# Fitting an antibody to urease subunit gamma

The binder covers a largely helical surface of urease subunit gamma from *Prochlorococcus marinus* subsp. *pastoris*, where charged and polar side chains lie alongside a few hydrophobic ones.

Target sequence: MHLSPQEKDKLLIFSAAQLAERRLNRGLKLNYPETVAFLSFQVLEGARDGKSVSQLMSEGTTWLSKKQVMDGISEMVDEVQVEAVFPDGTKLVTIHNPIN

Starting antibody Fv: VH: EVQLVQSGAEVKKPGESLKISCKGSGYIFDLYLIAWVRQMPGKGLEWMGMINALDSETRYSPSFQGQVTISADKSITTAYLQWSSLKASDTAMYYCARVHKVLDGIFQYWGQGTLVTVSS VL: DIVMTQTPLSSPVTLGQPASISCRSSQSLEDDRDISLLSWLQQRPGQPPRLLIYKAQFRSSGVPDRFSGSGAGTDFTLKISRVEAEDVGVYYCMQTVQEPFTFGGGTKVEIK

In silico complex, binder last:
């Protein structure tokens, strides 16, 4: 099987986001890569669902709380930028200060 | 595609036991909770409780604690609602819903409902 | 338990006109991030509930933009900008800030 670099990156995000969801469901706090993967995955799925960039940027600040991540993660992740495919084209989504 | 498919309608007599089911598909079953919601004829919605499919941790509304049993079998991706002794007042529509614990308890997917009729 | 009070109980509306539904809670629905954990559900005749709005303002996937939610804390509103025939049904608010999760009594929207 031959996957492009972009396809490999999406599979890694999907896998890491599932791990993060499972850890959160167990009551564990996310580390840095889990946090970024989880947030990025929510953006990718929202874009496929037809949500607008503005809706995702607003909603994204509500996906994780400081209690759900390890100490220091909220300061390390001051934004998450994701290039996502929307019905009308590829757009950049930036979630500023996503962990509150 | 996410689906919750419930067992068929039931007609029972008072005192009989009953176990109804909610089968989930199209998602990783043990990442979510399954909630049960009652709707009495002509009435609104009532949250009965929910189960975490991962560890079978179950939580009940105080109004339903001791009245029903909620369980799950993750090997067949199915949640259950069970009565040991039905009453006429249990006549209602029962819905299951998938609850996203991680995303603040969002009830995005609902089963089609199971009508339970209890009469002598 | 958090008591959820909806008004009106019934909202007959002329086709194409707006409808507005109110939900009031007995205590704040805000979590520790000041996010109101309030959902709006639609139940068409003979159908299961369907999620319309979550976290007071966000539309669920596939929900038309004529539906909008607003409010915070204890006072919330669902608006339908132009009621269509398919919007007939009962609308419920629901809180998930604390157990037991509770619903409003429902508001019936119908075409007059």
């Amino acid at each position: 099987m031959h996957l492009s670099p972009q396809e490999k990156d999406k599979l890694l995000i999907f896998s890491a986001a599932q791990l993060a969801e499972r850890r959160l469901n167990r009551g564990l706090k996310l580390n840095y890569p889990e946090t970024v993967a989880f947030l990025s995955f929510q953006v990718l799925e929202g874009a496929r669902d037809g949500k607008s960039v503005s809706q995702l940027m607003s909603e994204g600040t509500t996906w994780l709380s400081k209690k759900q991540v390890m100490d220091g993660i909220s300061e390390m992740v001051d934004e998450v930028q994701v290039e996502a495919v929307f019905p009308d084209g590829t757009k950049l989504v930036t979630i500023h200060n996503p962990i509150n | 595609e996410v689906q919750l498919v419930q067992s068929g309608a039931e007609v029972k007599k008072p005192g009989e036991s009953l176990k109804i089911s909610c089968k989930g598909s199209g998602y990783i079953f043990d990442l979510y909770l399954i909630a049960w919601v009652r709707q009495m004829p002509g009435k609104g919605l009532e949250w009965m409780g929910m189960i975490n499919a991962l560890d079978s941790e179950t939580r009940y509304s105080p109004s339903f604690q001791g009245q029903v049993t909620i369980s799950a079998d993750k090997s067949i991706t199915t949640a259950y609602l069970q009565w040991s002794s039905l009453k006429a007042s249990d006549t209602a529509m029962y819905y299951c819903a998938r609850v996203h614990k991680v995303l603040d308890g969002i009830f995005q997917y609902w089963g089609q409902g199971t009508l339970v009729t209890v009469s002598s | 338990d958090i008591v959820m009070t909806q008004t009106p109980l019934s909202s007959p509306v002329t086709l194409g006109q707006p409808a507005s539904i109110s939900c009031r809670s007995s205590q704040s629905l805000e979590d520790d991030r000041d996010i109101s954990l309030l959902s709006w559900l639609q139940q068409r005749p003979g159908q299961p509930p369907r999620l319309l709005i979550y976290k007071a303002q966000f539309r669920s996937s596939g929900v038309p933009d004529r539906f909008s939610g607003s409010g915070a804390g204890t006072d919330f509103t669902l608006k339908i900008s132009r009621v269509e025939a398919e919007d007939v049904g009962v609308y419920y608010c629901m809180q998930t800030v604390q157990e037991p999760f509770t619903f409003g009594g429902g508001t019936k929207v119908e075409i007059k």

Nothing here is measured: every structure and every effect on binding is a model's prediction. Numbering is sequential along each chain, not by an antibody scheme. Binder residues are marked heavy-chain or light-chain, and all others belong to the target. Each mutant is built on the running best and compared with it.

## Mutant 1

Does heavy-chain Ile28Thr/Leu31Tyr with light-chain Pro100Val strengthen binding?

No, predicted binding stays roughly where it was. In CDR-H1, the tyrosine keeps leucine's contact with Arg22 and reaches Gln18, which the threonine now only grazes. Light-chain position 100 makes no lasting contact either way. The starting design remains the running best.

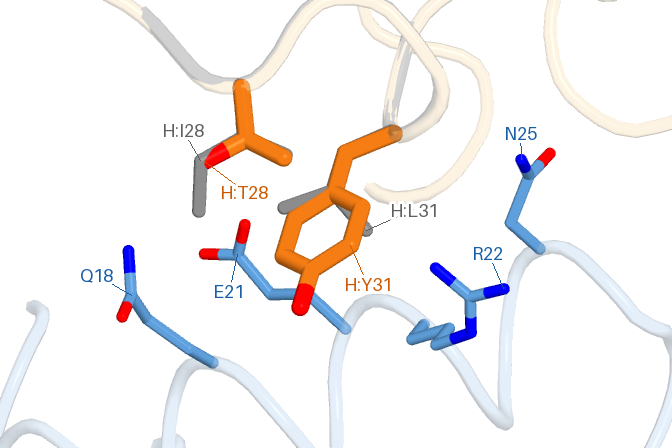
Heavy-chain Ile28Thr/Leu31Tyr near Gln18 and Arg22, with old side chains gray, new ones orange and target residues blue. Throughout, dashed lines are the polar contacts of just the one model drawn; some don't hold up in repeat predictions, and the text doesn't count them.

## Mutant 2

Is heavy-chain Leu103Phe worth synthesizing for tighter binding?

Probably not, since modelled binding looks unchanged. The CDR-H3 leucine rests against Phe38 and Trp63, and phenylalanine does likewise while also reaching Gln42. This aromatic patch seems to accept either hydrophobe, and leucine stays.

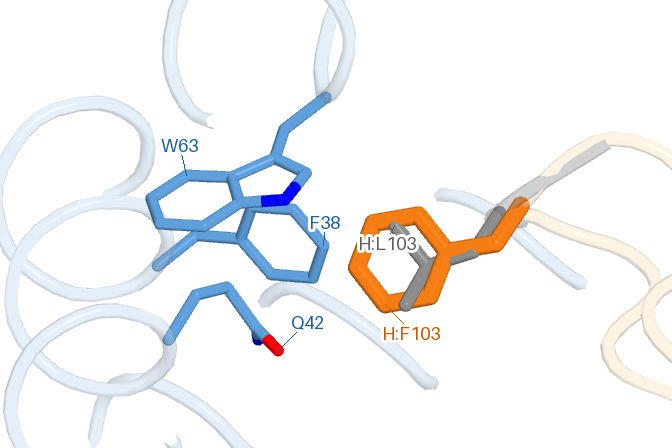
Heavy-chain Leu103Phe beside Phe38, Gln42 and Trp63.

## Mutant 3

How does heavy-chain His100Arg bind compared with the running best?

It is predicted to bind more tightly and is carried forward. The CDR-H3 histidine hardly reaches Glu21, whereas arginine forms a salt bridge with it and a hydrogen bond to Gln42. Greater length and a dependable positive charge probably explain the gain.

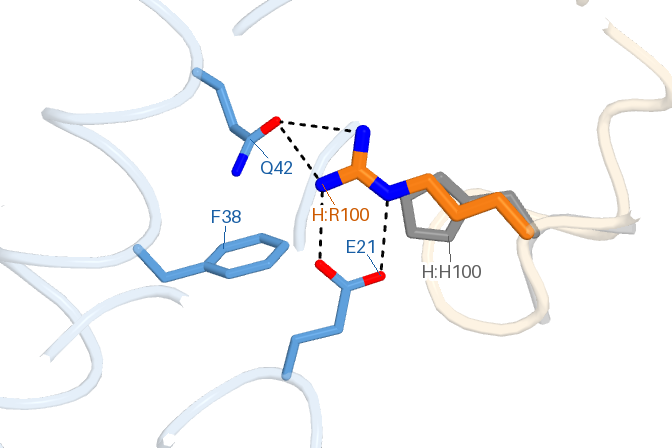
Heavy-chain His100Arg with Glu21, Phe38 and Gln42.

## Mutant 4

What is heavy-chain Val102Asn with light-chain Ser61Asn likely to do to binding?

The pair is expected to diminish it and is dropped. The CDR-H3 valine sits against Glu21, Leu24 and Phe38. Asparagine retains only Leu24 of these, though it hydrogen-bonds to Asn25. The CDR-L2 substitution preserves the contacts with Asp49, so lost hydrophobic packing is the likelier cause, although neither change is tested alone.

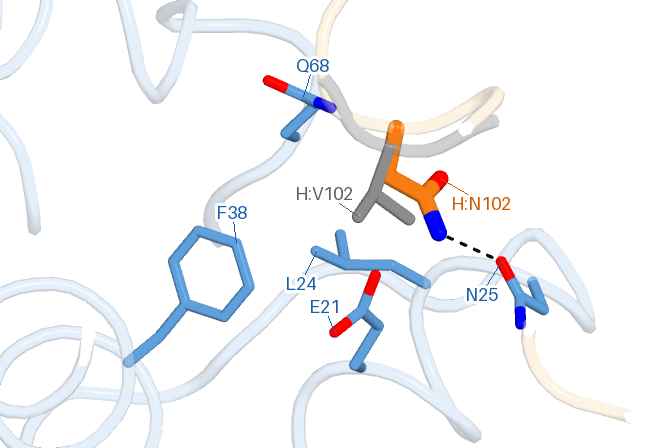
Heavy-chain Val102Asn among Glu21, Leu24, Asn25 and Phe38.

## Mutant 5

Could light-chain Lys55Gln give a tighter hold?

No, the computed hold is far looser, so lysine stays. This CDR-L2 lysine lies against Thr62 and hydrogen-bonds to its backbone and side chain. Glutamine keeps only the side-chain bond, and light-chain Phe58 loses contact with Ser58 and Thr62. Lysine's reach and charged tip may hold this region in place.

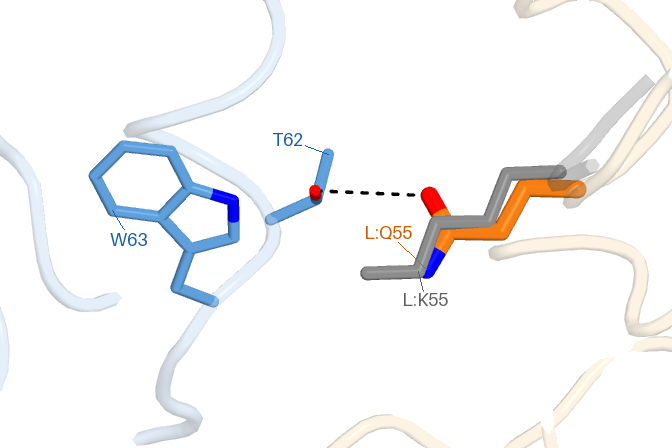
Light-chain Lys55Gln beside Thr62 and Trp63.

## Mutant 6

What is the call on heavy-chain Asp30Glu/Leu33Ala: keep, cut or indifferent?

Cut, because predicted binding worsens. In CDR-H1, glutamate preserves the salt bridge to Arg22, but heavy-chain Leu31 loses its packing there. Heavy-chain position 33 has no persistent target contact before or after. Shrinking it might remove support for the loop, but either substitution could be responsible.

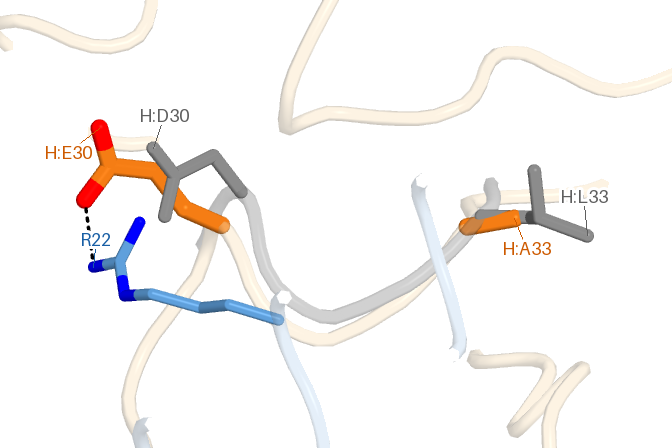
Heavy-chain Asp30Glu/Leu33Ala with Arg22.

## Mutant 7

Does heavy-chain Ile28Gln/Asp30Tyr strengthen the binder's grip?

No, modelled binding is about the same, and the running best stands. Tyrosine trades the salt bridge for packing against Arg22, while glutamine loses most of isoleucine's contact with Gln18. That salt bridge appears replaceable, at least in this pairing.

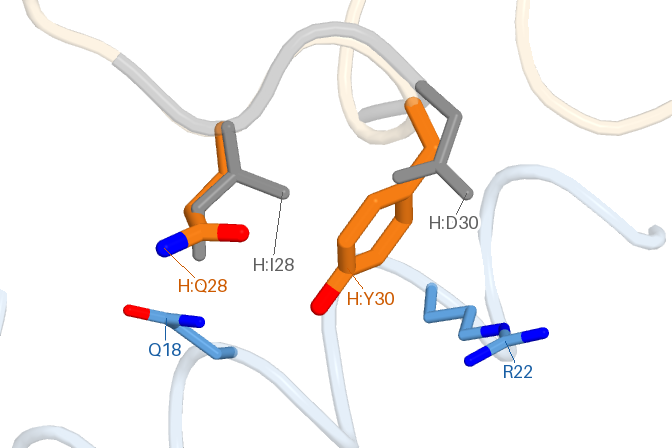
Heavy-chain Ile28Gln/Asp30Tyr near Gln18 and Arg22.

## Mutant 8

Is heavy-chain Leu103Lys/Asp104Thr with light-chain Asp32Glu worth making?

No, it is predicted to bind far worse and is discarded. Beforehand, the leucine contacts Trp63, the heavy-chain aspartate grazes Thr62, and the light-chain aspartate pairs with Lys67. The mutant cannot be placed reliably on the target, so its contacts are unknown. Putting a charge against the aromatic patch is one plausible cost.

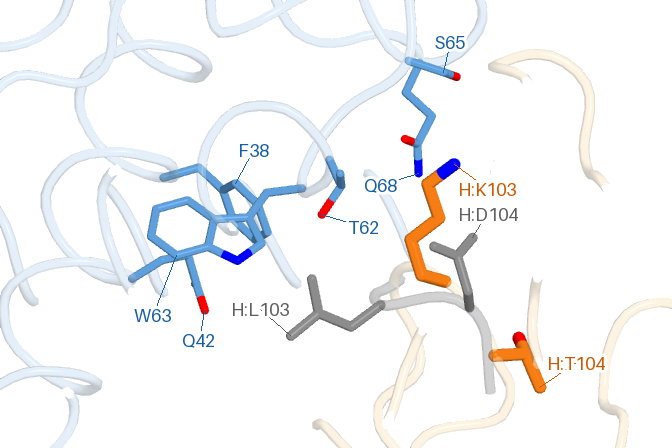
Heavy-chain Leu103Lys/Asp104Thr with Phe38, Thr62 and Trp63.

## Mutant 9

How does heavy-chain Gly105Tyr with light-chain Asp32Glu compare with the running best?

It binds more tightly in the model, and both substitutions are kept. Their own contacts do not explain why: the CDR-H3 tyrosine, like glycine, makes no stable target contact, and the CDR-L1 glutamate gives up the salt bridge to Lys67. Heavy-chain contacts around Asn25 rearrange, so the benefit may be indirect.

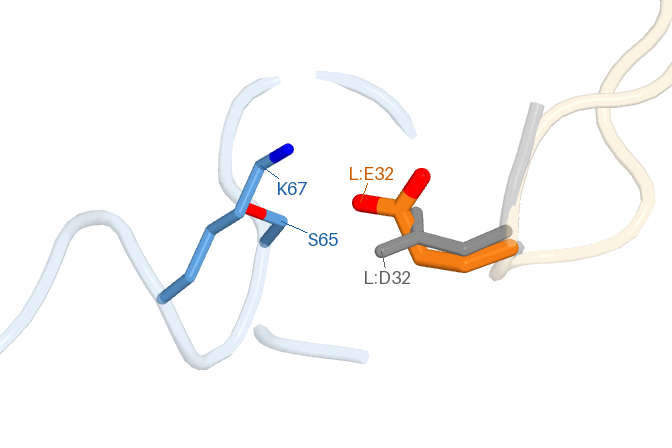
Light-chain Asp32Glu near Ser65 and Lys67.

## Mutant 10

What is heavy-chain Ile28Thr with light-chain Arg33Asn likely to do?

Little or nothing to predicted binding, so neither is adopted. The CDR-L1 arginine bonds to the Thr62 backbone and lies against Ser65 and Asn100, whereas asparagine bonds to the Asn100 backbone. Threonine replaces packing against Gln18 with a hydrogen bond. These exchanges may roughly cancel.

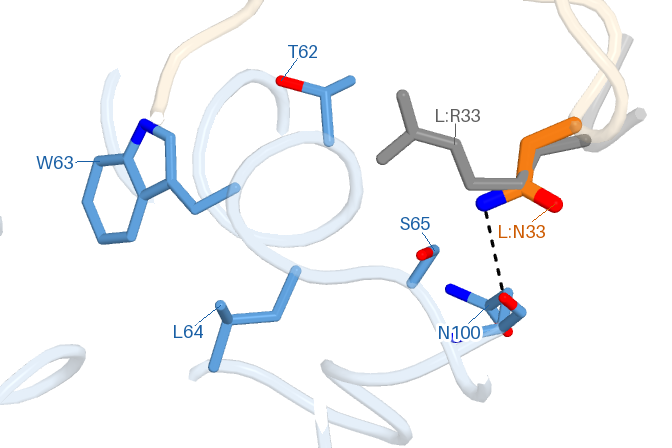
Light-chain Arg33Asn with Thr62, Ser65 and Asn100.

## Mutant 11

Could heavy-chain Leu31Phe tighten the hold?

No, the predicted hold is looser, and leucine stays. The ring keeps Arg22 and adds Gln18 and Glu21, but heavy-chain Ile28 loses Gln18 and heavy-chain Val102 loses Glu21. It may displace its neighbors in this setting. Size alone is a doubtful explanation, since tyrosine is tolerated in mutant 1, alongside the smaller heavy-chain Thr28.

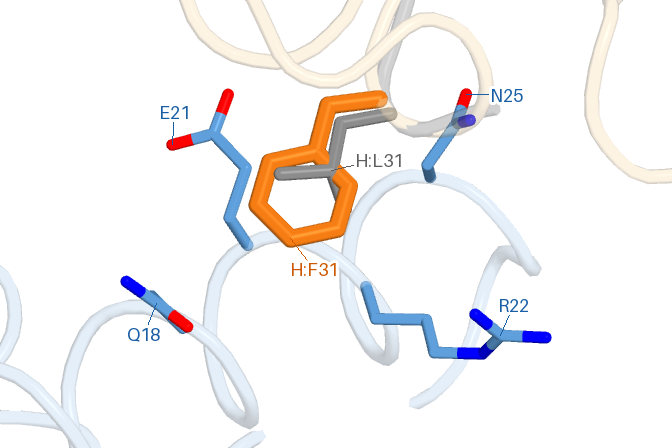
Heavy-chain Leu31Phe beside Gln18, Glu21 and Arg22.

## Mutant 12

Is light-chain Phe58Met one to keep, cut or shrug at?

Cut it, as computed binding worsens. The CDR-L2 phenylalanine spans Ser58, Glu59 and Thr62, while methionine misses Ser58. A broad, rigid ring probably covers this stretch of helix better than a flexible chain.

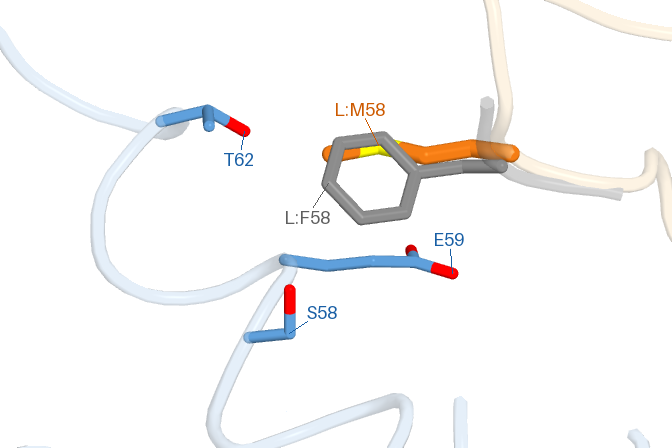
Light-chain Phe58Met with Ser58, Glu59 and Thr62.

## Mutant 13

Does heavy-chain Ile28Leu/Leu31Lys strengthen binding?

No, predicted binding hardly moves, and the running best stands. Lysine exchanges packing against Arg22 for a salt bridge to Glu21 and a hydrogen bond to Gln18, which the new leucine only brushes. Hydrogen bonds to Asn25 and Gln68 disappear elsewhere, perhaps offsetting the gains.

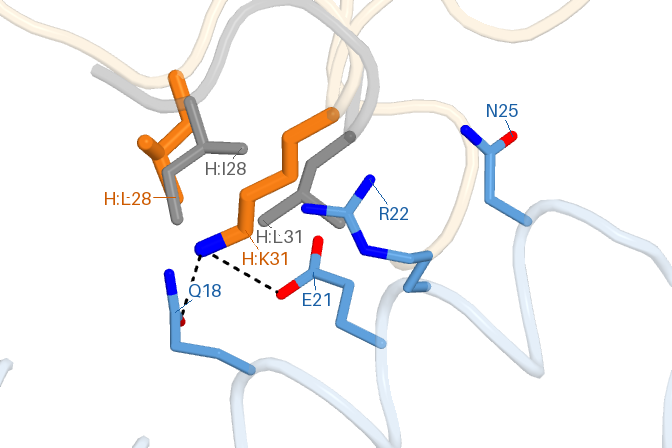
Heavy-chain Ile28Leu/Leu31Lys near Gln18, Glu21 and Arg22.

## Mutant 14

Is light-chain Phe58Asn/Arg59Gln worth synthesizing?

No, it is expected to bind worse and is set aside. Asparagine keeps Glu59 but loses Ser58 and Thr62, and light-chain Lys55 loses a hydrogen bond to Thr62. Light-chain position 59 is peripheral in both forms. Together with mutant 12, this suggests that the missing ring is the main cost.

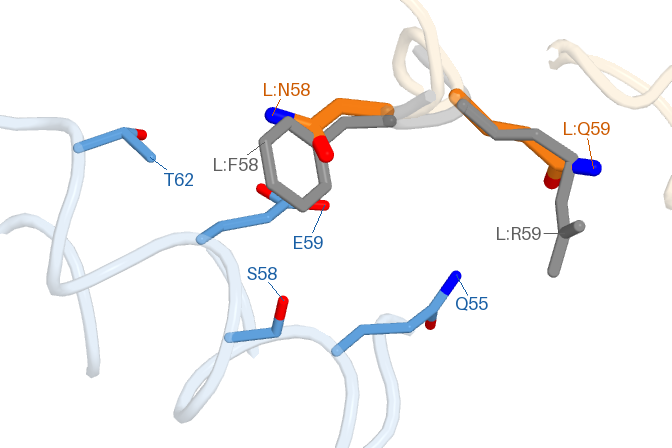
Light-chain Phe58Asn/Arg59Gln with Gln55, Ser58, Glu59 and Thr62.

## Mutant 15

How does heavy-chain Ile28Thr/Leu54Glu with light-chain Ile35Val bind relative to the running best?

More tightly, by prediction, and all three substitutions are carried forward. In CDR-H2, leucine's packing against Arg26 gives way to a salt bridge between glutamate and Arg22. The threonine only skims the target, and the CDR-L1 valine preserves contact with Thr62. The new charge pair is a plausible contributor, but heavy-chain Leu31 also packs more broadly, and no substitution is isolated.

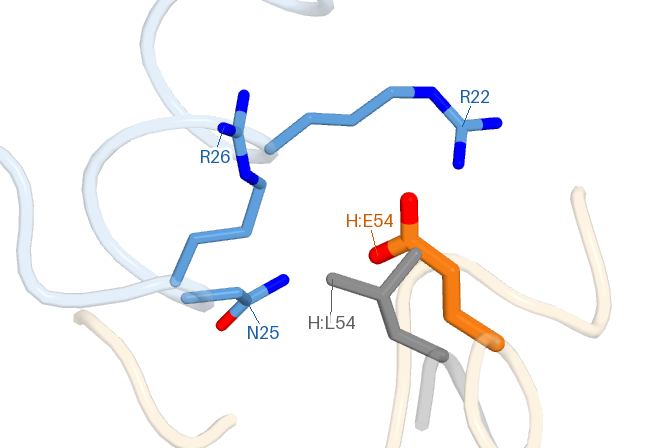
Heavy-chain Leu54Glu near Arg22, Asn25 and Arg26.

## Mutant 16

What is heavy-chain Asp30Glu/Leu31Tyr/Leu103Tyr likely to do to binding?

It is predicted to diminish it greatly and is rejected. The glutamate loses aspartate's salt bridge to Arg22, while the CDR-H1 tyrosine keeps leucine's contacts. The CDR-H3 tyrosine adds hydrogen bonds to Gln42 and Trp63, but neighboring heavy-chain Val102 loses Glu21, Asn25 and Phe38. The added bonds apparently cannot repay these losses, though the blame cannot be divided.

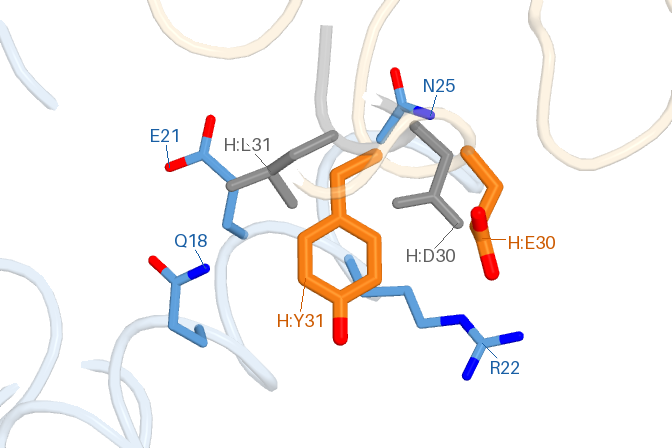
Heavy-chain Asp30Glu/Leu31Tyr with Gln18, Glu21, Arg22 and Asn25.

## The resulting design

Mutant 15 is the overall best, with far better predicted binding than the start. It carries heavy-chain Ile28Thr/Leu54Glu/His100Arg/Gly105Tyr and light-chain Asp32Glu/Ile35Val.

Its sequence: VH: EVQLVQSGAEVKKPGESLKISCKGSGYTFDLYLIAWVRQMPGKGLEWMGMINAEDSETRYSPSFQGQVTISADKSITTAYLQWSSLKASDTAMYYCARVRKVLDYIFQYWGQGTLVTVSS VL: DIVMTQTPLSSPVTLGQPASISCRSSQSLEDERDVSLLSWLQQRPGQPPRLLIYKAQFRSSGVPDRFSGSGAGTDFTLKISRVEAEDVGVYYCMQTVQEPFTFGGGTKVEIK

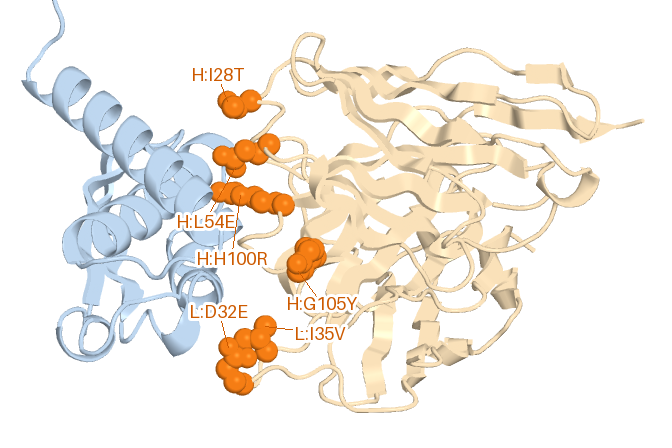
The whole final complex, with the target pale blue, the binder pale orange and side chains that differ from the start as orange spheres.

## What this target wants

The predictions favor complementary charges around Glu21 and Arg22. Heavy-chain Arg100, facing Glu21, is the one gain traced to a single substitution. Acidic heavy-chain Asp30 and Glu54 pair with Arg22, though the evidence for each is less direct. Near Leu24, Phe38 and Trp63, the model prefers hydrophobic side chains: valine at heavy-chain 102 and leucine or phenylalanine at heavy-chain 103. Around Ser58, Glu59 and Thr62, it favors the long hydrogen-bond donor of light-chain Lys55 and the ring of light-chain Phe58.

The predictions argue against replacing either of those light-chain residues, and against phenylalanine at heavy-chain 31. Combined substitutions also cast doubt on heavy-chain Glu30, Asn102, Lys103 and Tyr103, whereas heavy-chain position 28 appears permissive. New contacts often bring no predicted benefit when neighboring residues lose theirs.